Seminar notes: a nanobody against the HigA killer suppression protein

The surface that the binder covers is a mixed one. Greasy and aromatic side chains line its strands, and the loops beside them carry arginines and glutamates close together. It belongs to the killer suppression protein HigA from the Parcubacteria group, and the chain used may be only one domain of it. The binder is a nanobody, a single antibody domain that reaches its target mainly through three loops, CDR1, CDR2 and CDR3. Nothing here was measured: the structures were predicted, and binding was judged from those same predictions.

Target sequence: MEISFKNQRAKEFYQSESALTGKYGVQMARKIGQRISELQAARTPQQLPRGARFHEHSGRREELFSVDLVHPRRLIVLPTCSYESWVEITSVQIYEVMDPH

Starting binder sequence: QVQLVESGGGLVQPGGSLRLSCAASGIPIDIVIAGWYRQAPGKQRELVARSLGDEVLKYADSVKGRFTISRDNDKSTVYLQMNSLKPEDTAVYYCNILARSLRTGDFEKSWGQGTQVTVSS

This is the structural model for those sequences.
């Protein structure tokens, strides 16, 4: 999928293993890098590993999508293309790391 | 709690223009996803336009080239510029925002109450 970031600072942050490690620790930094690489390599979310648990949130968080990081944290991703079903998504913006609790 | 108020609807002749506004208030927010939807009498609500940040994600085919979604983050307001209006555009127009609270960091999806647009000669 095509990957974008909110701004240049976010792009530099998510592309820096040392910055990610400094903020989240080595385990989280490796998982973030893994998920971004998987998102880049997949044409659509259907080709993501099942362990990534790519899904749309429900209720008041509709249109919010995520993949799993180190539990309980998630990587919020937002579609940047037209789609009617999540299986049609071909581009996403990396938005943020979220703890859902 | 985020509160949304639409304005700018009304009666207009075919070929006319209107600018809809959707102002968010209550708490300080970032607008993440913004959308405009419409519902004609006896019909299902349909998407008109959707954006992420300053990037437009979709226009309905029936409005492409005539309608423009935009936002002003400093005013927490989303707009729909509607040009070359047709009788088929007659509906109640609703805004929908996925917001991020600057106070709590939580996400909240909110709907406005709607504004009537009537295109008639």
């Amino acid at each position: 999928m095509e990957i974008s970031f909110k701004n240049q600072r976010a792009k530099e942050f998510y592309q820096s293993e040392s910055a990610l490690t400094g903020k989240y620790g080595v385990q989280m930094a490796r998982k973030i890098g893994q998920r971004i690489s998987e998102l880049q390599a997949a044409r659509t979310p259907q080709q993501l590993p099942r362990g990534a648990r790519f899904h749309e949130h429900s209720g008041r968080r509709e249109e919010l999508f995520s993949v799993d990081l180190v539990h309980p944290r998630r990587l919020i991703v937002l579609p940047t293309c037209s789609y009617e079903s999540w299986v049609e998504i071909t581009s996403v913006q990396i938005y943020e790391v979220m703890d859902p609790h | 709690q985020v509160q949304l108020v639409e304005s700018g609807g009304g009666l207009v002749q075919p070929g006319g223009s209107l600018r809809l506004s959707c102002a968010a208030s209550g708490i300080p927010i970032d607008i993440v996803i913004a959308g405009w939807y419409r519902q004609a009498p006896g019909k299902q609500r349909e998407l008109v336009a959707r954006s992420l940040g300053d990037e437009v994600l979709k226009y309905a085919d029936s409005v492409k080239g005539r309608f423009t979604i935009s936002r002003d983050n400093d005013k927490s307001t989303v707009y729909l510029q509607m040009n070359s209006l047709k009788p088929e555009d007659t509906a109640v127009y609703y805004c929908n925002i996925l917001a991020r609270s600057l106070r709590t960091g939580d996400f909240e999806k909110s709907w406005g109450q709607g504004t009537q647009v009537t295109v008639s000669s």

Residues are numbered sequentially along each chain, not by an antibody scheme. In the starting model, the binder's F107 sat among the target's L64, Y95, E96 and M98, while its L52 covered L78 and Q93. Charged pairs surrounded this core: binder R50 with target E63, K58 with E84, R100 with E96, and K109 with E62 and E63. The starting design was the first template, and a mutant replaced it only when predicted to bind better.

1. The first mutant was R50A, in CDR2. The R50A form was predicted to grip the target far less tightly, so the template stayed. R50 had paired with the target's E63 and hydrogen-bonded to Y83. The mutant's pose was too uncertain to show what A50 touched, but alanine has neither the charge nor the length of arginine, which probably cost it the acidic partner.

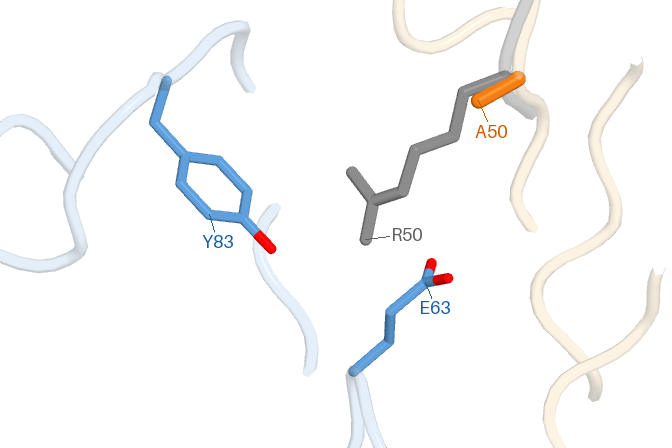
R50A with the target's E63 and Y83; the old side chain is gray, the new one orange and the target's residues blue, with the mutant laid onto the earlier pose. These views use one predicted model apiece and draw its polar contacts as dashes; some don't hold up in repeat predictions, and the text doesn't count them.

2. Next came I33D, in CDR1. Engineered into the template, this replacement was predicted to loosen binding greatly, and it was dropped. I33 had rested against the target's E63. No reliable pose emerged for D33, but a negative side chain placed near a glutamate would be expected to meet repulsion.

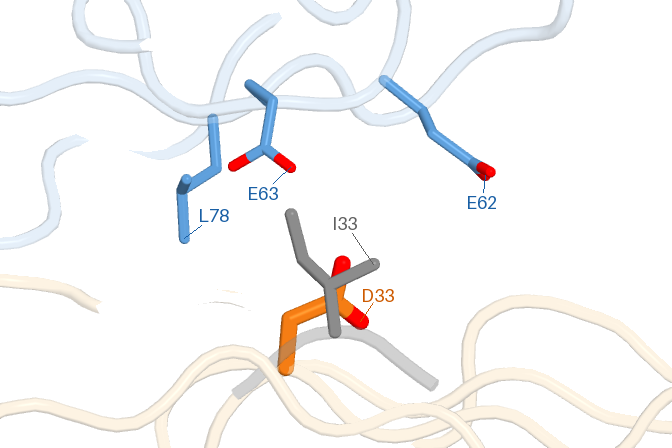
I33D, with the target's E62, E63 and L78.

3. This mutant carried two replacements, V32I in CDR1 and R100L in CDR3. With both in place, the complex was predicted to be more loosely bound, and the template was kept. I32 still lay against the target's Y95, as V32 had. R100 had paired with E96, whereas L100 only grazed Y95. F107 picked up I76. The lost charge pair may account for the decline, but the two changes were never separated.

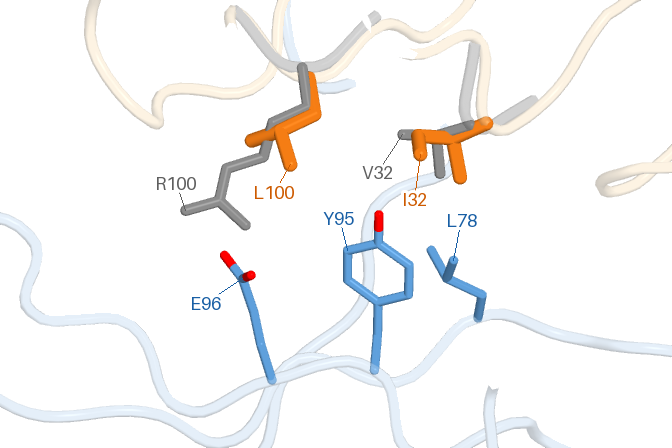
V32I and R100L, with the target's L78, Y95 and E96.

4. Two replacements again came together: I33Y in CDR1 and K58Q in CDR2. The predicted interface was likely better than the template's, and this mutant became the new template. Y33 kept I33's contact with the target's E63, added L78, and hydrogen-bonded to the backbone of P79. K58 had paired with E84; Q58 rested on S82 instead. Elsewhere, F107 lost E96 and K109 lost R60. Tyrosine offers both a ring and a polar group, which may have helped, though this mutant alone could not divide the credit.

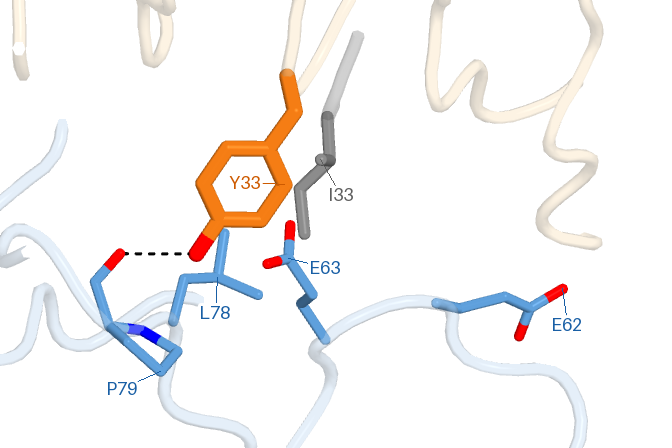
I33Y, with the target's E62, E63, L78 and P79.

5. S101D changed a CDR3 residue that had no lasting contact with the target. The S101D form was predicted to grip the target more tightly, and it was carried forward. D101 made no lasting contact either. The gains lay elsewhere: Q58 hydrogen-bonded to the backbone of T80, D106 paired with R61, and E108 settled against R60. How a change at 101 would bring these about is not clear from the contacts.

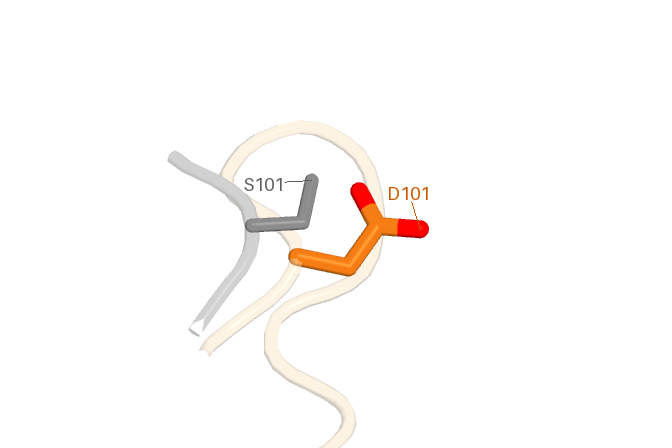
S101D, with no target residue close enough to be drawn.

6. Y33T returned to CDR1. Engineered into the template, it was predicted to loosen binding greatly, and the template stood. Y33 had touched the target's E63 and L78 and hydrogen-bonded to the backbone of P79; T33 made only slight contact with E63. Q58 also lost its hydrogen bond to T80. Threonine keeps a hydroxyl but has no ring and is much smaller, so the likely cost was tyrosine's bulk and reach.

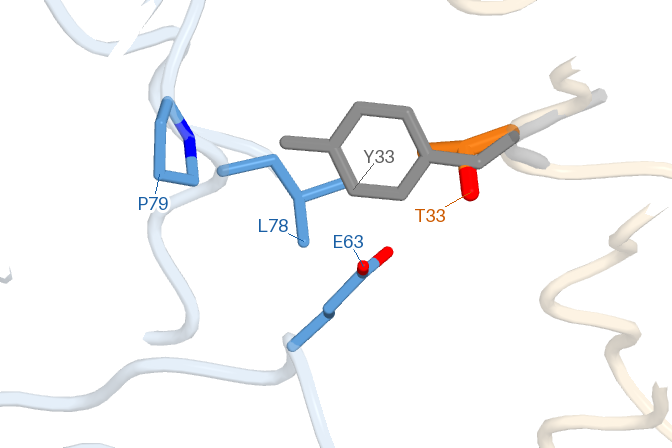
Y33T, with the target's E63, L78 and P79.

7. F107Y altered the aromatic residue in CDR3. With it, the complex was predicted to be more tightly bound, and the mutant became the template. F107 had lain against the target's L64 and Y95. Y107 kept both, added M98, and hydrogen-bonded to E96. R50 also gained a hydrogen bond to the backbone of C81, and R100 came to rest on E96. The simplest inference is that tyrosine kept the ring and added a polar group that E96 could use.

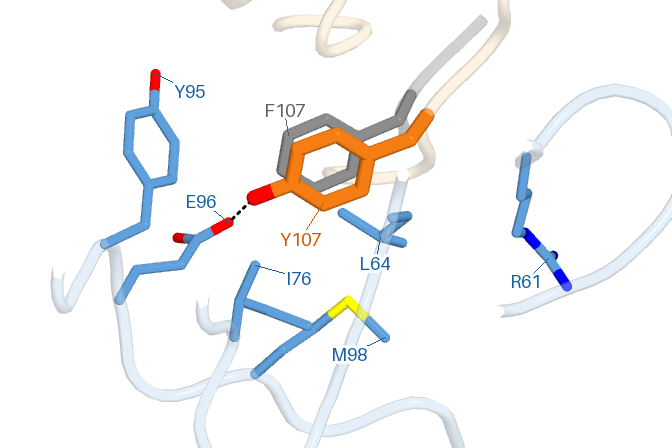
F107Y, with the target's R61, L64, I76, Y95, E96 and M98.

8. R50Y put an aromatic residue in place of the CDR2 arginine. Its predicted interface was likely far worse than the template's, and the mutant was set aside. R50 had hydrogen-bonded to the backbone of the target's C81. Y50 found no lasting partner, the whole pose shifted, and Y33 lost E63. Like alanine before it, tyrosine lacks arginine's positive charge, which probably matters on a surface this rich in glutamate.

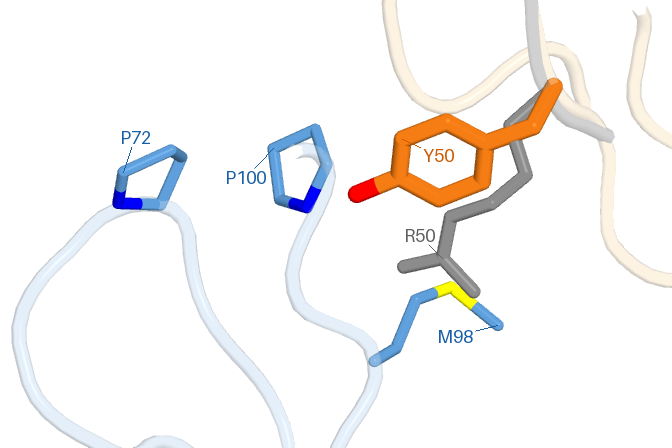
R50Y, with the target's P72, M98 and P100, the old binder being laid onto the new pose.

9. L52R placed a charge in the middle of CDR2. The L52R form was predicted to grip the target less tightly, and the template was retained. L52 had covered the target's L78 and Q93. R52 still lay on L78 and hydrogen-bonded to Q93, while R50 regained its pairing with E63 but lost C81. Y33 let go of E63. Several contacts were therefore gained, yet the prediction fell, perhaps because a long charged chain is a poor substitute for a compact greasy one beside L78.

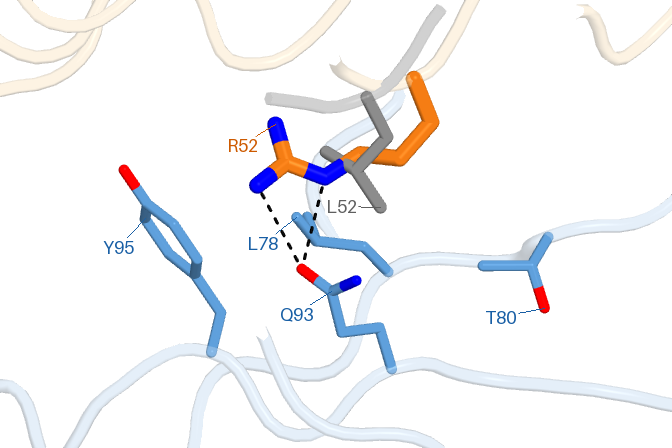
L52R, with the target's L78, T80, Q93 and Y95.

10. D106L removed an acid from CDR3. Engineered into the template, it was predicted to loosen binding greatly, and it went no further. D106 had paired with the target's R61; L106 held nothing steadily, and R50 lost its hydrogen bond to C81. Leucine carries no charge, so it could not replace the partner that R61 had lost.

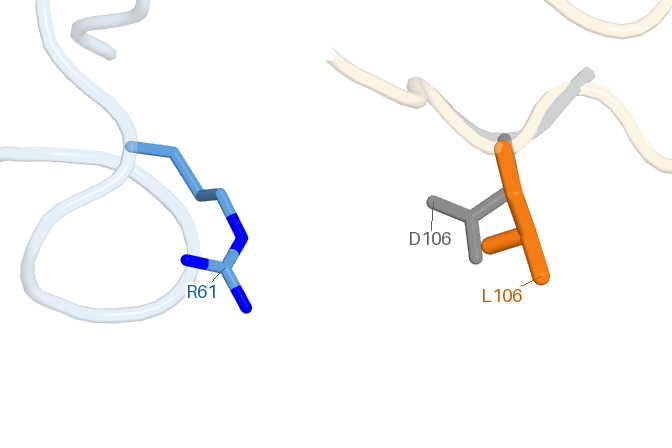
D106L, with the target's R61.

11. D106R and Y107H were made together, side by side in CDR3. With both, the complex was predicted to be far more loosely bound, and the template remained. D106 had paired with the target's R61, and Y107 had touched L64, Y95 and M98 and hydrogen-bonded to E96. The new pose was too unsure to read. An arginine facing R61 would be expected to repel it, but the share owed to H107 is unknown.

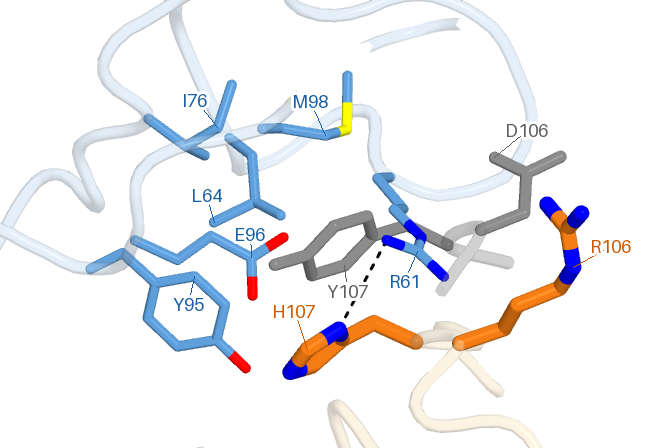
D106R and Y107H, with the target's R61, L64, I76, Y95, E96 and M98.

12. Y33S tried another small residue in CDR1. The predicted interface was likely far worse than the template's, and the replacement was not kept. Y33's contacts with the target's E63 and L78, and its hydrogen bond to the backbone of P79, all disappeared, and S33 held nothing steadily. As with threonine, a hydroxyl on a small side chain was apparently not enough.

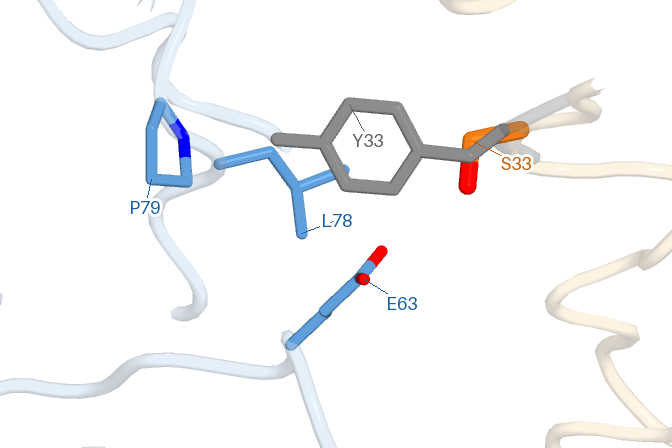
Y33S, with the target's E63, L78 and P79.

13. Q58Y enlarged a CDR2 side chain. The Q58Y form was predicted to grip the target about as tightly as before, so the template did not change. Q58 had hydrogen-bonded to the target's S82, which Y58 only brushed. R50 meanwhile exchanged its hydrogen bond to C81 for a pairing with E63, which may have offset the loss.

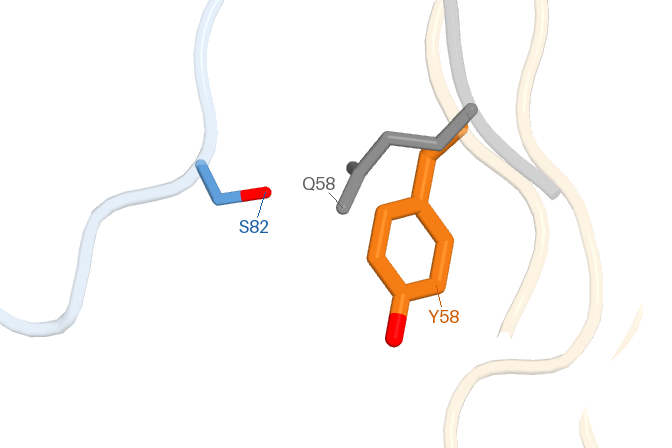
Q58Y, with the target's S82.

14. L98Y changed a residue at the start of CDR3. Engineered into the template, it was predicted to loosen binding greatly, and the template held. L98 had made only light contact with the target's R60, E62 and L64, and no dependable pose was found for Y98. Such slight contacts do not explain so large a drop; tyrosine's greater size may have been hard to fit.

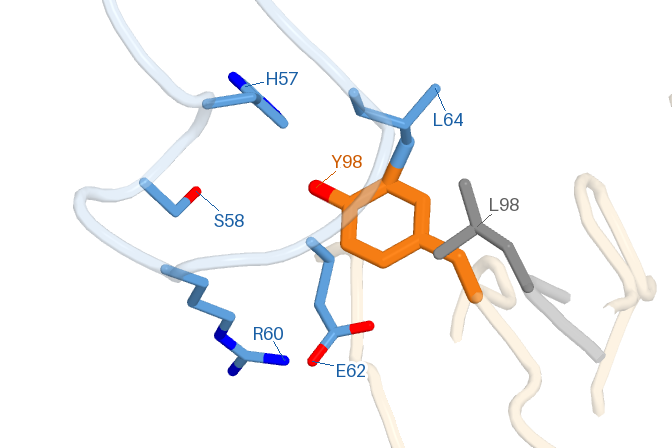
L98Y, with the target's H57, S58, R60, E62 and L64.

15. E108M took a negative charge out of CDR3. With it, the complex was predicted to be about as tightly bound, and the template was left alone. E108 had rested against the target's R60, while M108 hardly reached it. That contact, although between opposite charges, seems to have contributed little.

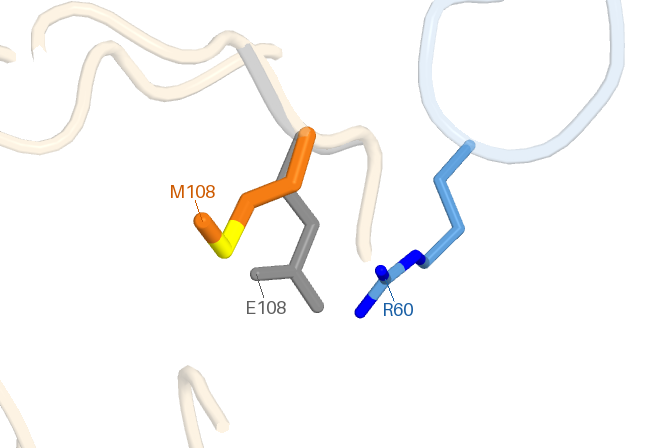
E108M, with the target's R60.

16. Q58N shortened the CDR2 glutamine while keeping its chemistry. The predicted interface was likely equal to the template's, which stayed in place. N58 lost the hydrogen bond to the target's S82 and met it only lightly. R50 again left C81 for E63, just as it had with tyrosine at 58.

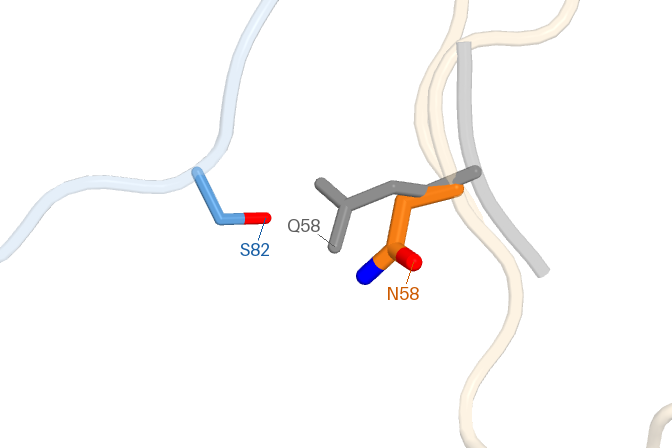
Q58N, with the target's S82.

17. L52V trimmed the CDR2 leucine to a smaller greasy residue. The L52V form was predicted to grip the target far less tightly, and the template was kept. L52 had covered the target's L78 and Q93; V52 touched L78 and T80. The pose shifted, R50 lost C81, and K109 lost E62. Valine is as greasy in kind but smaller, so leucine's size probably matters here as well as its lack of charge.

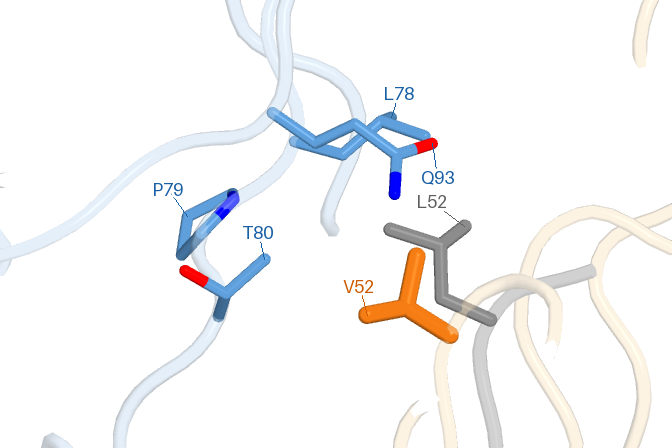
L52V, with the target's L78, P79, T80 and Q93.

The best design overall was therefore the F107Y mutant, which also carried I33Y, K58Q and S101D. It was predicted to bind far better than the starting design.

Final binder sequence: QVQLVESGGGLVQPGGSLRLSCAASGIPIDIVYAGWYRQAPGKQRELVARSLGDEVLQYADSVKGRFTISRDNDKSTVYLQMNSLKPEDTAVYYCNILARDLRTGDYEKSWGQGTQVTVSS

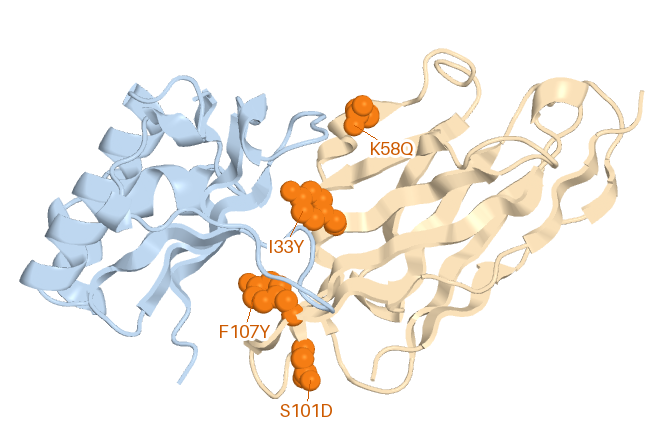
The whole final complex, with the target in pale blue, the binder in pale orange, and the side chains that differ from the start as orange spheres.

What does this target want from a binder? The predictions favor a tyrosine at 33, where it meets E63, L78 and the backbone of P79; aspartate, threonine and serine all fared far worse there. They favor arginine at 50, able to turn to E63 or the backbone of C81, and neither alanine nor tyrosine could stand in for it. At 52 they favor leucine, since a charged residue and a smaller greasy one both lost ground. At 106 they favor an acid to pair with R61, and at 107 a tyrosine that can sit among L64, Y95 and M98 while hydrogen-bonding to E96.

Other positions call for more caution. Leucine at 98 looked hard to replace with tyrosine, for reasons the contacts leave open. Aspartate at 101 helped without touching the target. R100 probably earns its place opposite E96, but it was only ever changed along with V32. Positions 58 and 108 look forgiving, at least for the residues tried. What to avoid is an acid facing E63, an arginine facing R61, and small side chains where the surface offers room for a ring.